# Nanobody mutations at a helix and strand of Peribacillus acylphosphatase

The starting design was a 119-residue nanobody (VHH) modeled against acylphosphatase from Peribacillus. All structures and outcomes here were computed rather than measured, so every statement about binding is a prediction. Residues are numbered sequentially along each chain, not by an antibody scheme.

Target sequence: MIKRYIITITGSVQGVGYRSFTASAAVELGIRGNVHNNIDGSVQVIIETEETTYQSLLTKLMKGPPFSKVDKLDCRVEEASGEFHYILTRTP

Starting nanobody sequence: QVKLQESGGGLVQPGGSLRLSCASSVPFSRIPISGWYRQAPGKQRELVAGIARDGRTYYADSVKGRFTISRDDAKNTVFLQMNSLTTEDTAVYYCNALVDLGLYTRLYWGQGTQVTVSS

Backbone model:
Amino acid sequence: MIKRYIITITGSVQGVGYRSFTASAAVELGIRGNVHNNIDGSVQVIIETEETTYQSLLTKLMKGPPFSKVDKLDCRVEEASGEFHYILTRTP
Amino acid sequence: QVKLQESGGGLVQPGGSLRLSCASSVPFSRIPISGWYRQAPGKQRELVAGIARDGRTYYADSVKGRFTISRDDAKNTVFLQMNSLTTEDTAVYYCNALVDLGLYTRLYWGQGTQVTVSS
């Protein structure tokens, strides 16, 4: 069953290639969604996928790229909207 | 409420071994991923090892071949076996876990256990 996952990652996660890392992981896993930098310094990842695929992405996000540091990770689960038609894209 | 408790730290000589434990107050069926991090004085916290519920593991390059992470779901505990220790392994070791709480998933940290490698 496809669900919507809204993930907020806080720490040393902007300016270290975190969005590119996330996009590469999503391509590998076939995950539709979006990743962007929030003004408060956090990174937000919004995806629609199956639970097992979501858990695989979480494993990669907790590791992150070199020089990143994950201090907090929060995820909210919602019903999927079907709005994402492409593999995860970065926005500025 | 979620609680993670580390144990097994202490003083050990170079070349020695220690086994760290991290007990969880919640069942491991609710923990898709957990791991060990460390922070040496004056340095930033760094990843040591991680383990997923499906058994997949990952390690920092500096500890590969010397450290082994494992989990025992019946005991709600994750372990870090540390062999061939050097003074550069001296740090406070923290466990963490992503915990599924139903409506949300959140990262939790333990309080830390000191490991000191010194002759």
């Amino acid at each position: 069953m496809i669900k919507r996952y809204i993930i907020t990652i806080t720490g040393s996660v902007q300016g270290v290639g975190y969005r590119s890392f996330t996009a590469s992981a999503a391509v590998e896993l076939g995950i539709r969604g979006n990743v962007h930098n929030n003004i408060d310094g956090s990174v937000q990842v919004i995806i629609e996928t199956e639970e097992t695929t979501y858990q695989s992405l979480l494993t990669k996000l907790m590791k992150g790229p070199p020089f990143s540091k994950v201090d907090k990770l929060d995820c909210r689960v919602e019903e999927a909207s079907g709005e994402f038609h492409y593999i995860l894209t970065r926005t500025p | 409420q979620v609680k993670l408790q580390e144990s097994g730290g202490g003083l050990v000589q170079p070349g020695g071994s220690l086994r760290l434990s991290c007990a969880s107050s919640v069942p491991f069926s609710r923990i898709p991923i957990s791991g060990w991090y460390r922070q040496a004085p004056g340095k930033q916290r760094e990843l040591v090892a991680g383990i997923a519920r499906d058994g997949r593991t990952y390690y920092a390059d500096s500890v590969k071949g010397r450290f082994t992470i494992s989990r025992d779901d019946a005991k709600n505990t994750v372990f870090l076996q540390m062999n061939s220790l050097t003074t550069e392994d001296t740090a406070v070791y923290y466990c963490n876990a992503l915990v599924d709480l139903g409506l949300y998933t959140r990262l939790y940290w333990g309080q830390g256990t000191q490991v000191t490698v010194s002759s």

The nanobody lay across a target helix and the neighboring strand. Its CDR3 ran alongside that strand, with Leu103, Thr105 and Leu107 forming backbone hydrogen bonds to target Val77, Cys75 and Leu73, respectively. Nanobody Leu98 and Leu107 rested against a hydrophobic patch around target Met62 and Leu73, while CDR1 and CDR2 met the helix at Gln55, Thr59 and Lys63. Nanobody Arg45 and Arg106 formed salt bridges with target Asp71 and Asp74, respectively.

Each design was compared with the parent, meaning the best design up to that point.

## CDR3 and the target strand

Design 1 combined p.Arg53Gln, p.Thr105Met and p.Leu107Met, and it ranked far lower than the parent. In the parent, CDR2 residue Arg53 had hydrogen-bonded to target Gln55, Thr105 had paired with the strand, and Leu107 had touched target Met62, Lys72 and Leu73. The variant could not be placed reliably, so its contacts were unknown, and no single mutation could be blamed.

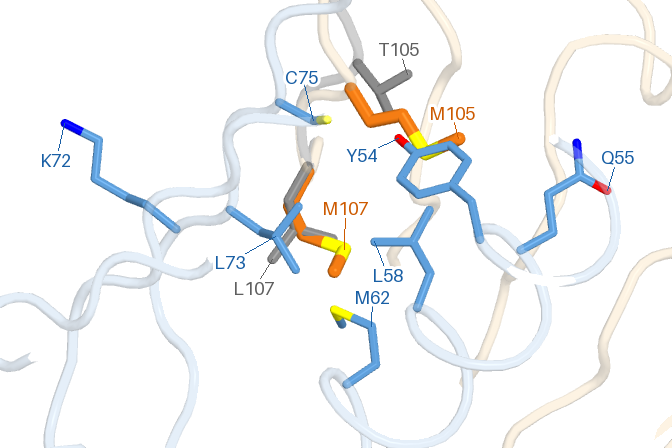
The p.Leu107Met and p.Thr105Met mutations are laid onto the parent's pose near target Tyr54, Met62, Leu73 and Cys75, with old side chains gray, new ones orange and target residues blue. Here and below, any dashes link polar atoms that lie close in one sampled model; the text goes by what most predictions agree on, which may be fewer bonds.

Design 2 carried p.Leu98Glu in CDR3, a large predicted loss. The leucine had nestled among target Leu58, Met62 and Leu73, and the model found no dependable pose with glutamate. Burying a carboxylate among nonpolar side chains strips away its water without supplying a partner, which probably explained the result.

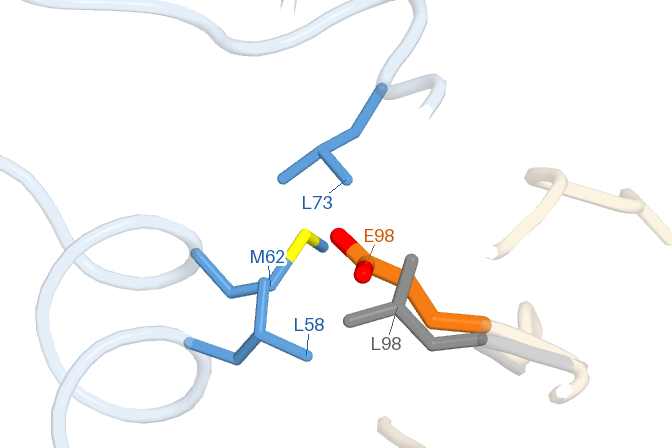
The p.Leu98Glu mutation is overlaid on the parent's pose beside target Leu58, Met62 and Leu73.

In design 3, p.Arg106Thr was expected to hurt binding. Nanobody Arg106 had lain against target Asp74 and formed a salt bridge with it. The variant's placement was uncertain, but a short, neutral threonine could supply neither the reach nor the charge for that pairing.

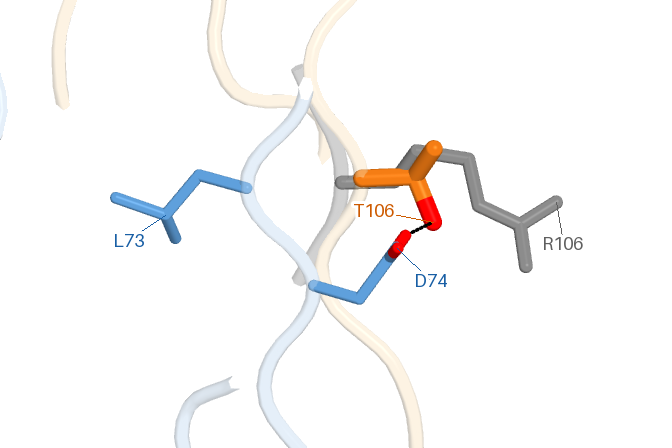
The p.Arg106Thr mutation is shown with target Leu73 and Asp74.

With p.Leu107Ser, design 4 was predicted to bind far more weakly. The leucine had both bonded to the backbone of target Leu73 and covered Met62, Lys72 and Leu73 with its side chain. No trustworthy pose emerged. Serine retained the same backbone groups, so the loss of nonpolar bulk was the likelier cause.

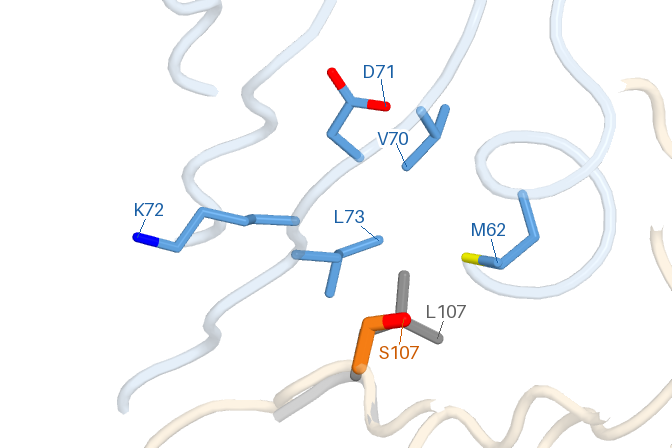
The p.Leu107Ser mutation is superimposed on the parent's pose near target Met62, Lys72 and Leu73.

Design 5 introduced p.Thr105Asn, which was computed to be strongly unfavorable. The threonine's contact had been a backbone hydrogen bond to target Cys75, and the variant's arrangement was unresolved. Contacts alone did not explain the drop, although asparagine generally suits an extended strand less well than threonine does.

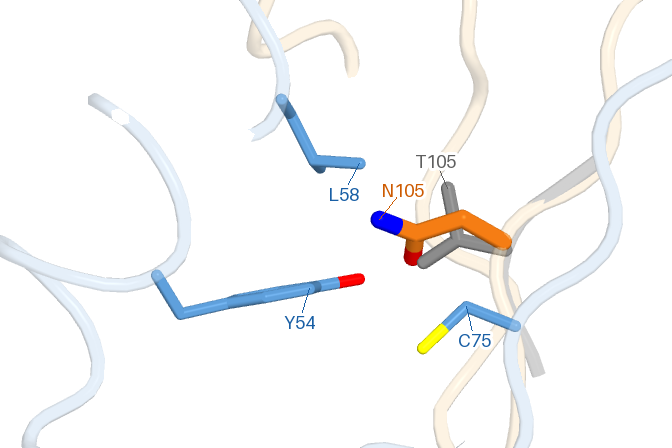
The p.Thr105Asn mutation is laid onto the parent's pose near target Tyr54, Leu58 and Cys75.

Design 6, with p.Leu107Ile, ranked lower, though by less than the serine variant had. Again there was no reliable pose. Isoleucine matches leucine in size and nonpolar character but branches closer to the backbone, so the site by target Met62 and Leu73 appeared to select for shape as well as hydrophobicity.

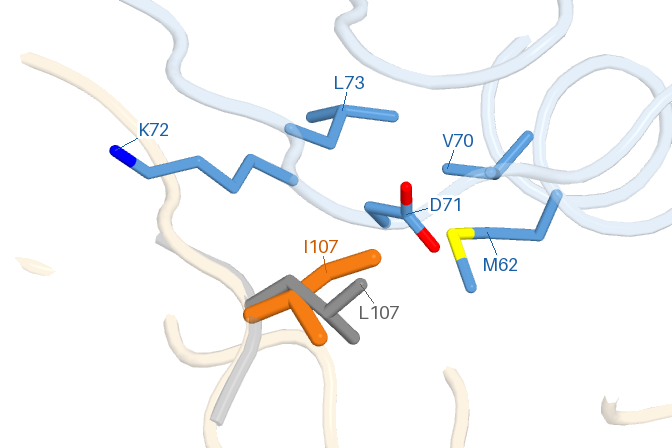
The p.Leu107Ile mutation is overlaid on the parent's pose near target Met62, Lys72 and Leu73.

In design 7, p.Thr105Gln gave a large predicted gain. Glutamine kept the backbone bond to target Cys75, added a hydrogen bond to target Tyr54, and lay against both Tyr54 and Val77. It is one methylene longer than asparagine and better suited to strands, which plausibly let it reach the helix without disturbing the backbone pairing.

Other contacts shifted too. Nanobody Arg53 formed a salt bridge with target Glu51, and nanobody Asp100 no longer sat close to that like charge. In the framework, Arg45 bonded to the backbone of target Val70 and Leu47 met target Lys63, while CDR3 residue Leu98 lost contact with target Met62. Design 7 became the parent.

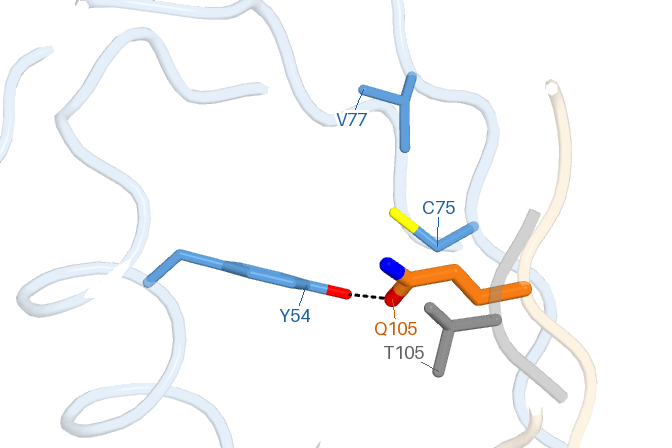
The p.Thr105Gln mutation is shown with target Tyr54, Cys75 and Val77.

## CDR1, CDR2 and the helix face

Design 8 brought together p.Arg53Lys, p.Arg56Phe and p.Leu98Glu, and it was predicted to bind much more weakly. In the parent, nanobody Arg53 had paired with target Glu51, Arg56 had hydrogen-bonded to target Ser56, and Leu98 had touched target Leu58 and Leu73. The variant could not be positioned with confidence. Glutamate at 98 had been strongly unfavorable alone and may have been sufficient here, leaving the effects of the CDR2 mutations unknown.

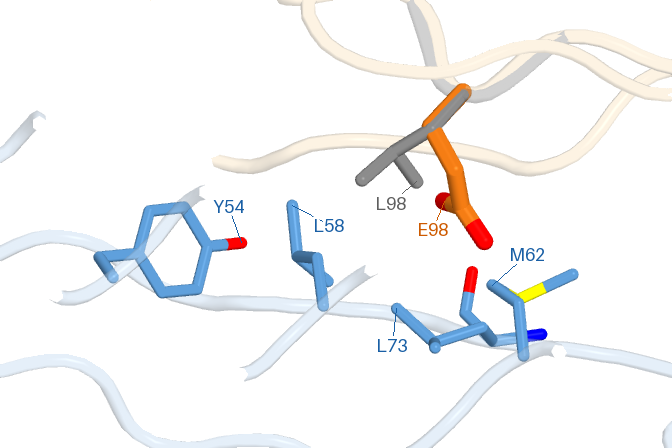
The p.Leu98Glu mutation is superimposed on the parent's pose near target Tyr54, Leu58, Met62 and Leu73.

Design 9 combined p.Ile33Leu, p.Ala52Val and p.Tyr104Leu, which together were expected to help. In CDR1, Leu33 touched target Leu58, Thr59 and Met62, as isoleucine had. In CDR2, Val52 settled against target Gln55, which alanine had only grazed. In CDR3, Leu104 lay against target Asp74, whereas tyrosine had met Arg76.

Nanobody Arg56 also gained a hydrogen bond to the backbone of target Thr52 and stopped resting against Ser56, and nanobody Asp54 lost a backbone hydrogen bond with target Gln55. A closer fit along the helix was a possible reason for the gain, but no mutation was tested separately. All three were carried forward in the new parent.

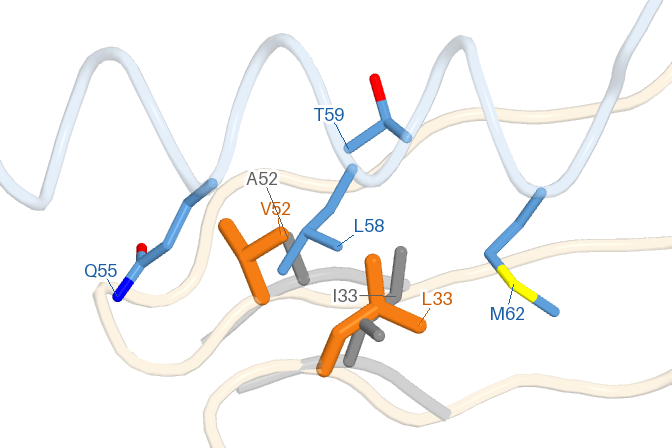
The p.Ile33Leu and p.Ala52Val mutations are shown with target Gln55, Leu58, Thr59 and Met62.

In design 10, p.Tyr58Asn left predicted binding essentially unchanged. The asparagine in CDR2 touched target Thr59 just as the tyrosine had, suggesting that this contact did not need an aromatic ring. The parent was retained.

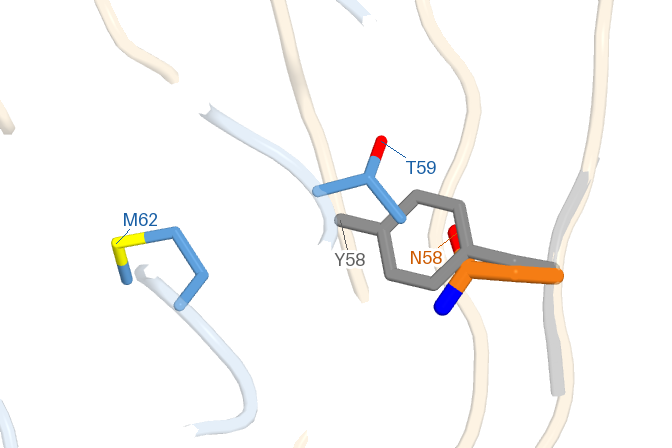
The p.Tyr58Asn mutation is shown with target Thr59 and Met62.

Design 11 carried p.Leu33Gln, p.Leu103Phe and p.Leu104Phe, and it ranked much lower. Nanobody Gln33 hydrogen-bonded to the side chain and backbone of target Gln55 but gave up the leucine's contacts with Leu58, Thr59 and Met62. Phe103 kept the backbone bond to target Val77, while Phe104 left target Asp74 and only brushed the strand.

Nanobody Leu98 also lost its hold on target Leu58 and Leu73, and Gln105 no longer lay against target Tyr54. The new hydrogen bonds apparently did not compensate for the loosened hydrophobic center, although the responsible mutation was not isolated.

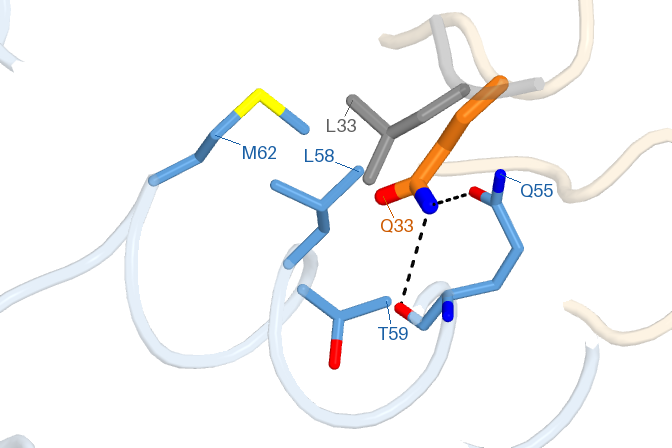
The p.Leu33Gln mutation is shown with target Gln55, Leu58, Thr59 and Met62.

## The hydrophobic patch and its rim

Design 12 introduced p.Leu98Gly, which was computed to be highly unfavorable. Glycine removed the side chain that had met target Leu58 and Leu73, and no convincing pose was obtained. An unfilled space and a more flexible CDR3 were both plausible causes. Taken with the glutamate result, this suggested that position 98 needed nonpolar bulk, beyond simply being uncharged.

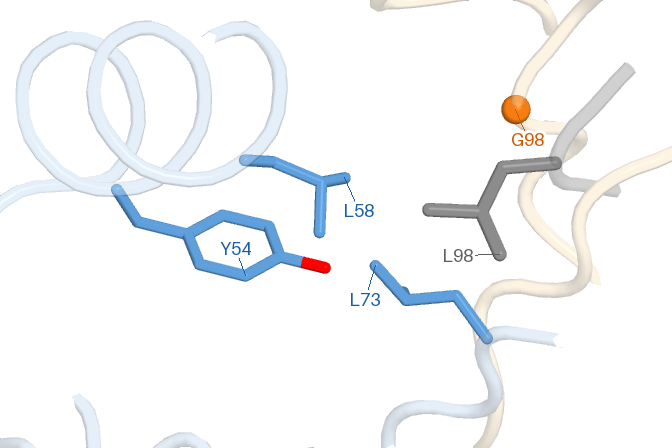
The p.Leu98Gly mutation is laid out beside target Tyr54, Leu58 and Leu73.

For design 13, p.Leu103Phe alone ranked about level with the parent and was not kept. Both leucine and phenylalanine engaged target Val77 through a backbone hydrogen bond, which probably made the side chain less important. The predicted loss in design 11 therefore more likely arose at position 33, position 104 or both.

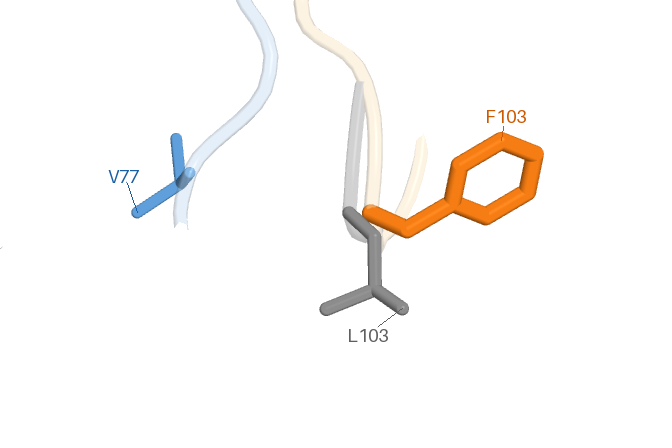
The p.Leu103Phe mutation is shown with target Val77.

Design 14 combined p.Asp54Arg, p.Tyr58Phe and p.Gln105Tyr, for a large predicted loss. In the parent, nanobody Asp54 had only skimmed target Thr52 and Gln55, Tyr58 had touched target Thr59, and Gln105 had linked target Tyr54 with the strand. The variant's pose was unreliable. Exchanging that flexible amide for a bulky ring was a reasonable suspect, but the CDR2 mutations could not be excluded.

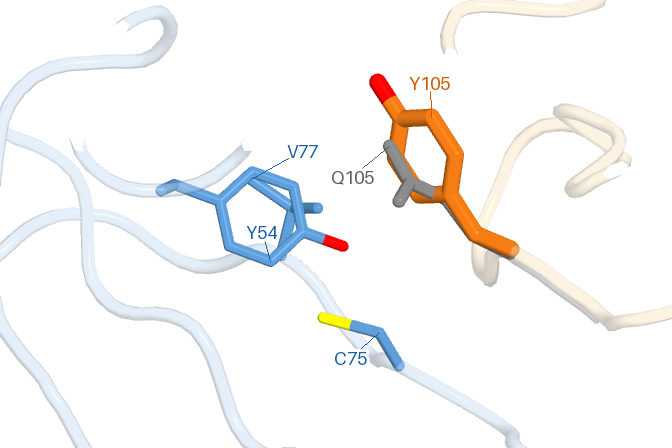
The p.Gln105Tyr mutation is shown with target Tyr54, Cys75 and Val77.

With p.Leu33Val, p.Tyr58Pro and p.Leu98Val, design 15 was predicted to bind more weakly. Nanobody Val33 kept the leucine's helix contacts and added target Gln55, which nanobody Pro32 also touched. Pro58 lost the contact with target Thr59 and made no lasting replacement. Val98 kept target Leu58 but exchanged Leu73 for Met62, while nanobody Leu107 lost Met62. The shorter side chains may have filled the patch less well, and proline may have distorted the backbone, but these effects could not be separated.

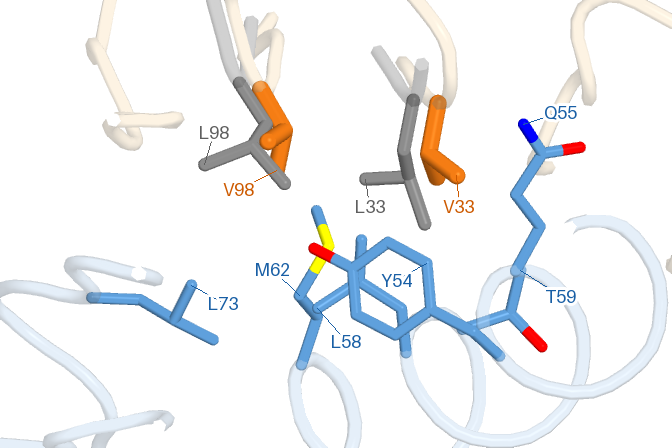
The p.Leu33Val and p.Leu98Val mutations are shown with target Gln55, Leu58, Thr59, Met62 and Leu73.

Design 16 carried p.Leu33Tyr, p.Arg106Leu and p.Leu107Ile, and it ranked far lower. The model gave no dependable placement. Leucine at 106 could not form the salt bridge with target Asp74, and isoleucine at 107 had already been unfavorable alone in an earlier parent. Tyrosine at 33 may also have crowded target Leu58, Thr59 and Met62, though each mutation's share was unknown.

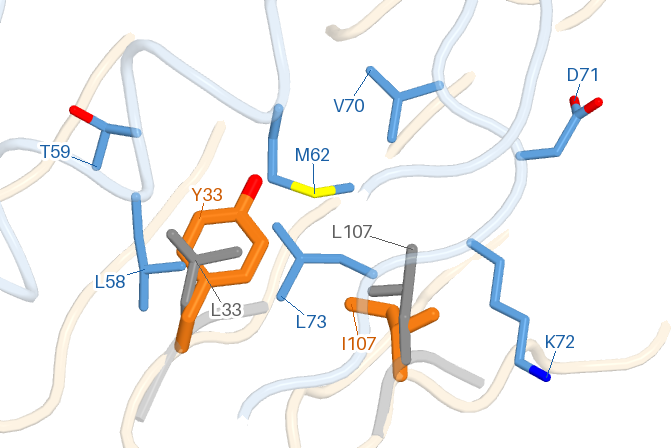
The p.Leu107Ile and p.Leu33Tyr mutations are shown with target Leu58, Thr59, Met62, Lys72 and Leu73.

## The complete interface

Design 9 was the best overall. It carried p.Ile33Leu, p.Ala52Val, p.Tyr104Leu and p.Thr105Gln, had a confidently modeled interface, and was predicted to bind far more tightly than the starting design.

Final nanobody sequence: QVKLQESGGGLVQPGGSLRLSCASSVPFSRIPLSGWYRQAPGKQRELVAGIVRDGRTYYADSVKGRFTISRDDAKNTVFLQMNSLTTEDTAVYYCNALVDLGLLQRLYWGQGTQVTVSS

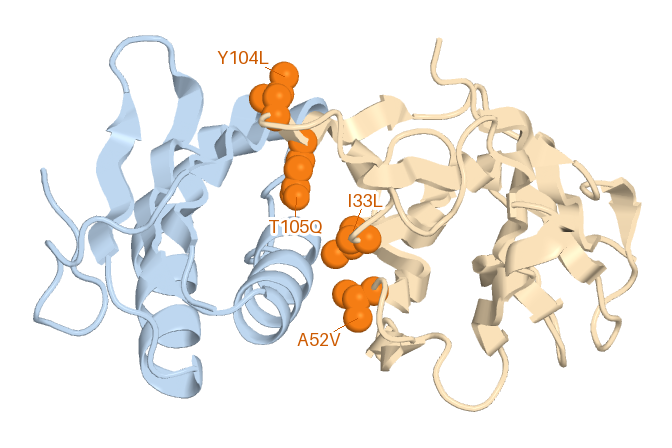
The whole final complex is shown with the target in pale blue, the nanobody in pale orange and the side chains that differ from the start as orange spheres.

The predictions favored a CDR3 that paired with the target strand through the backbone of positions 103, 105 and 107, with leucines at 98 and 107 covering the patch formed by target Leu58, Met62 and Leu73. Glutamine at 105, reaching target Tyr54 and Val77, gave the clearest gain from a single mutation. Arginine at 106 was preferred opposite target Asp74.

Leu33, Val52 and Leu104 were favored as a set. Nanobody Arg45 and Arg53 paired with target Asp71 and Glu51, respectively, although neither was tested alone. Nanobody positions 58 and 103 offered some latitude, tolerating asparagine and phenylalanine, respectively.

The changes to avoid, by these predictions, were burying a charge or removing the side chain at 98, shrinking Leu107 or moving its branch point, placing asparagine at 105, and giving up the positive charge at 106.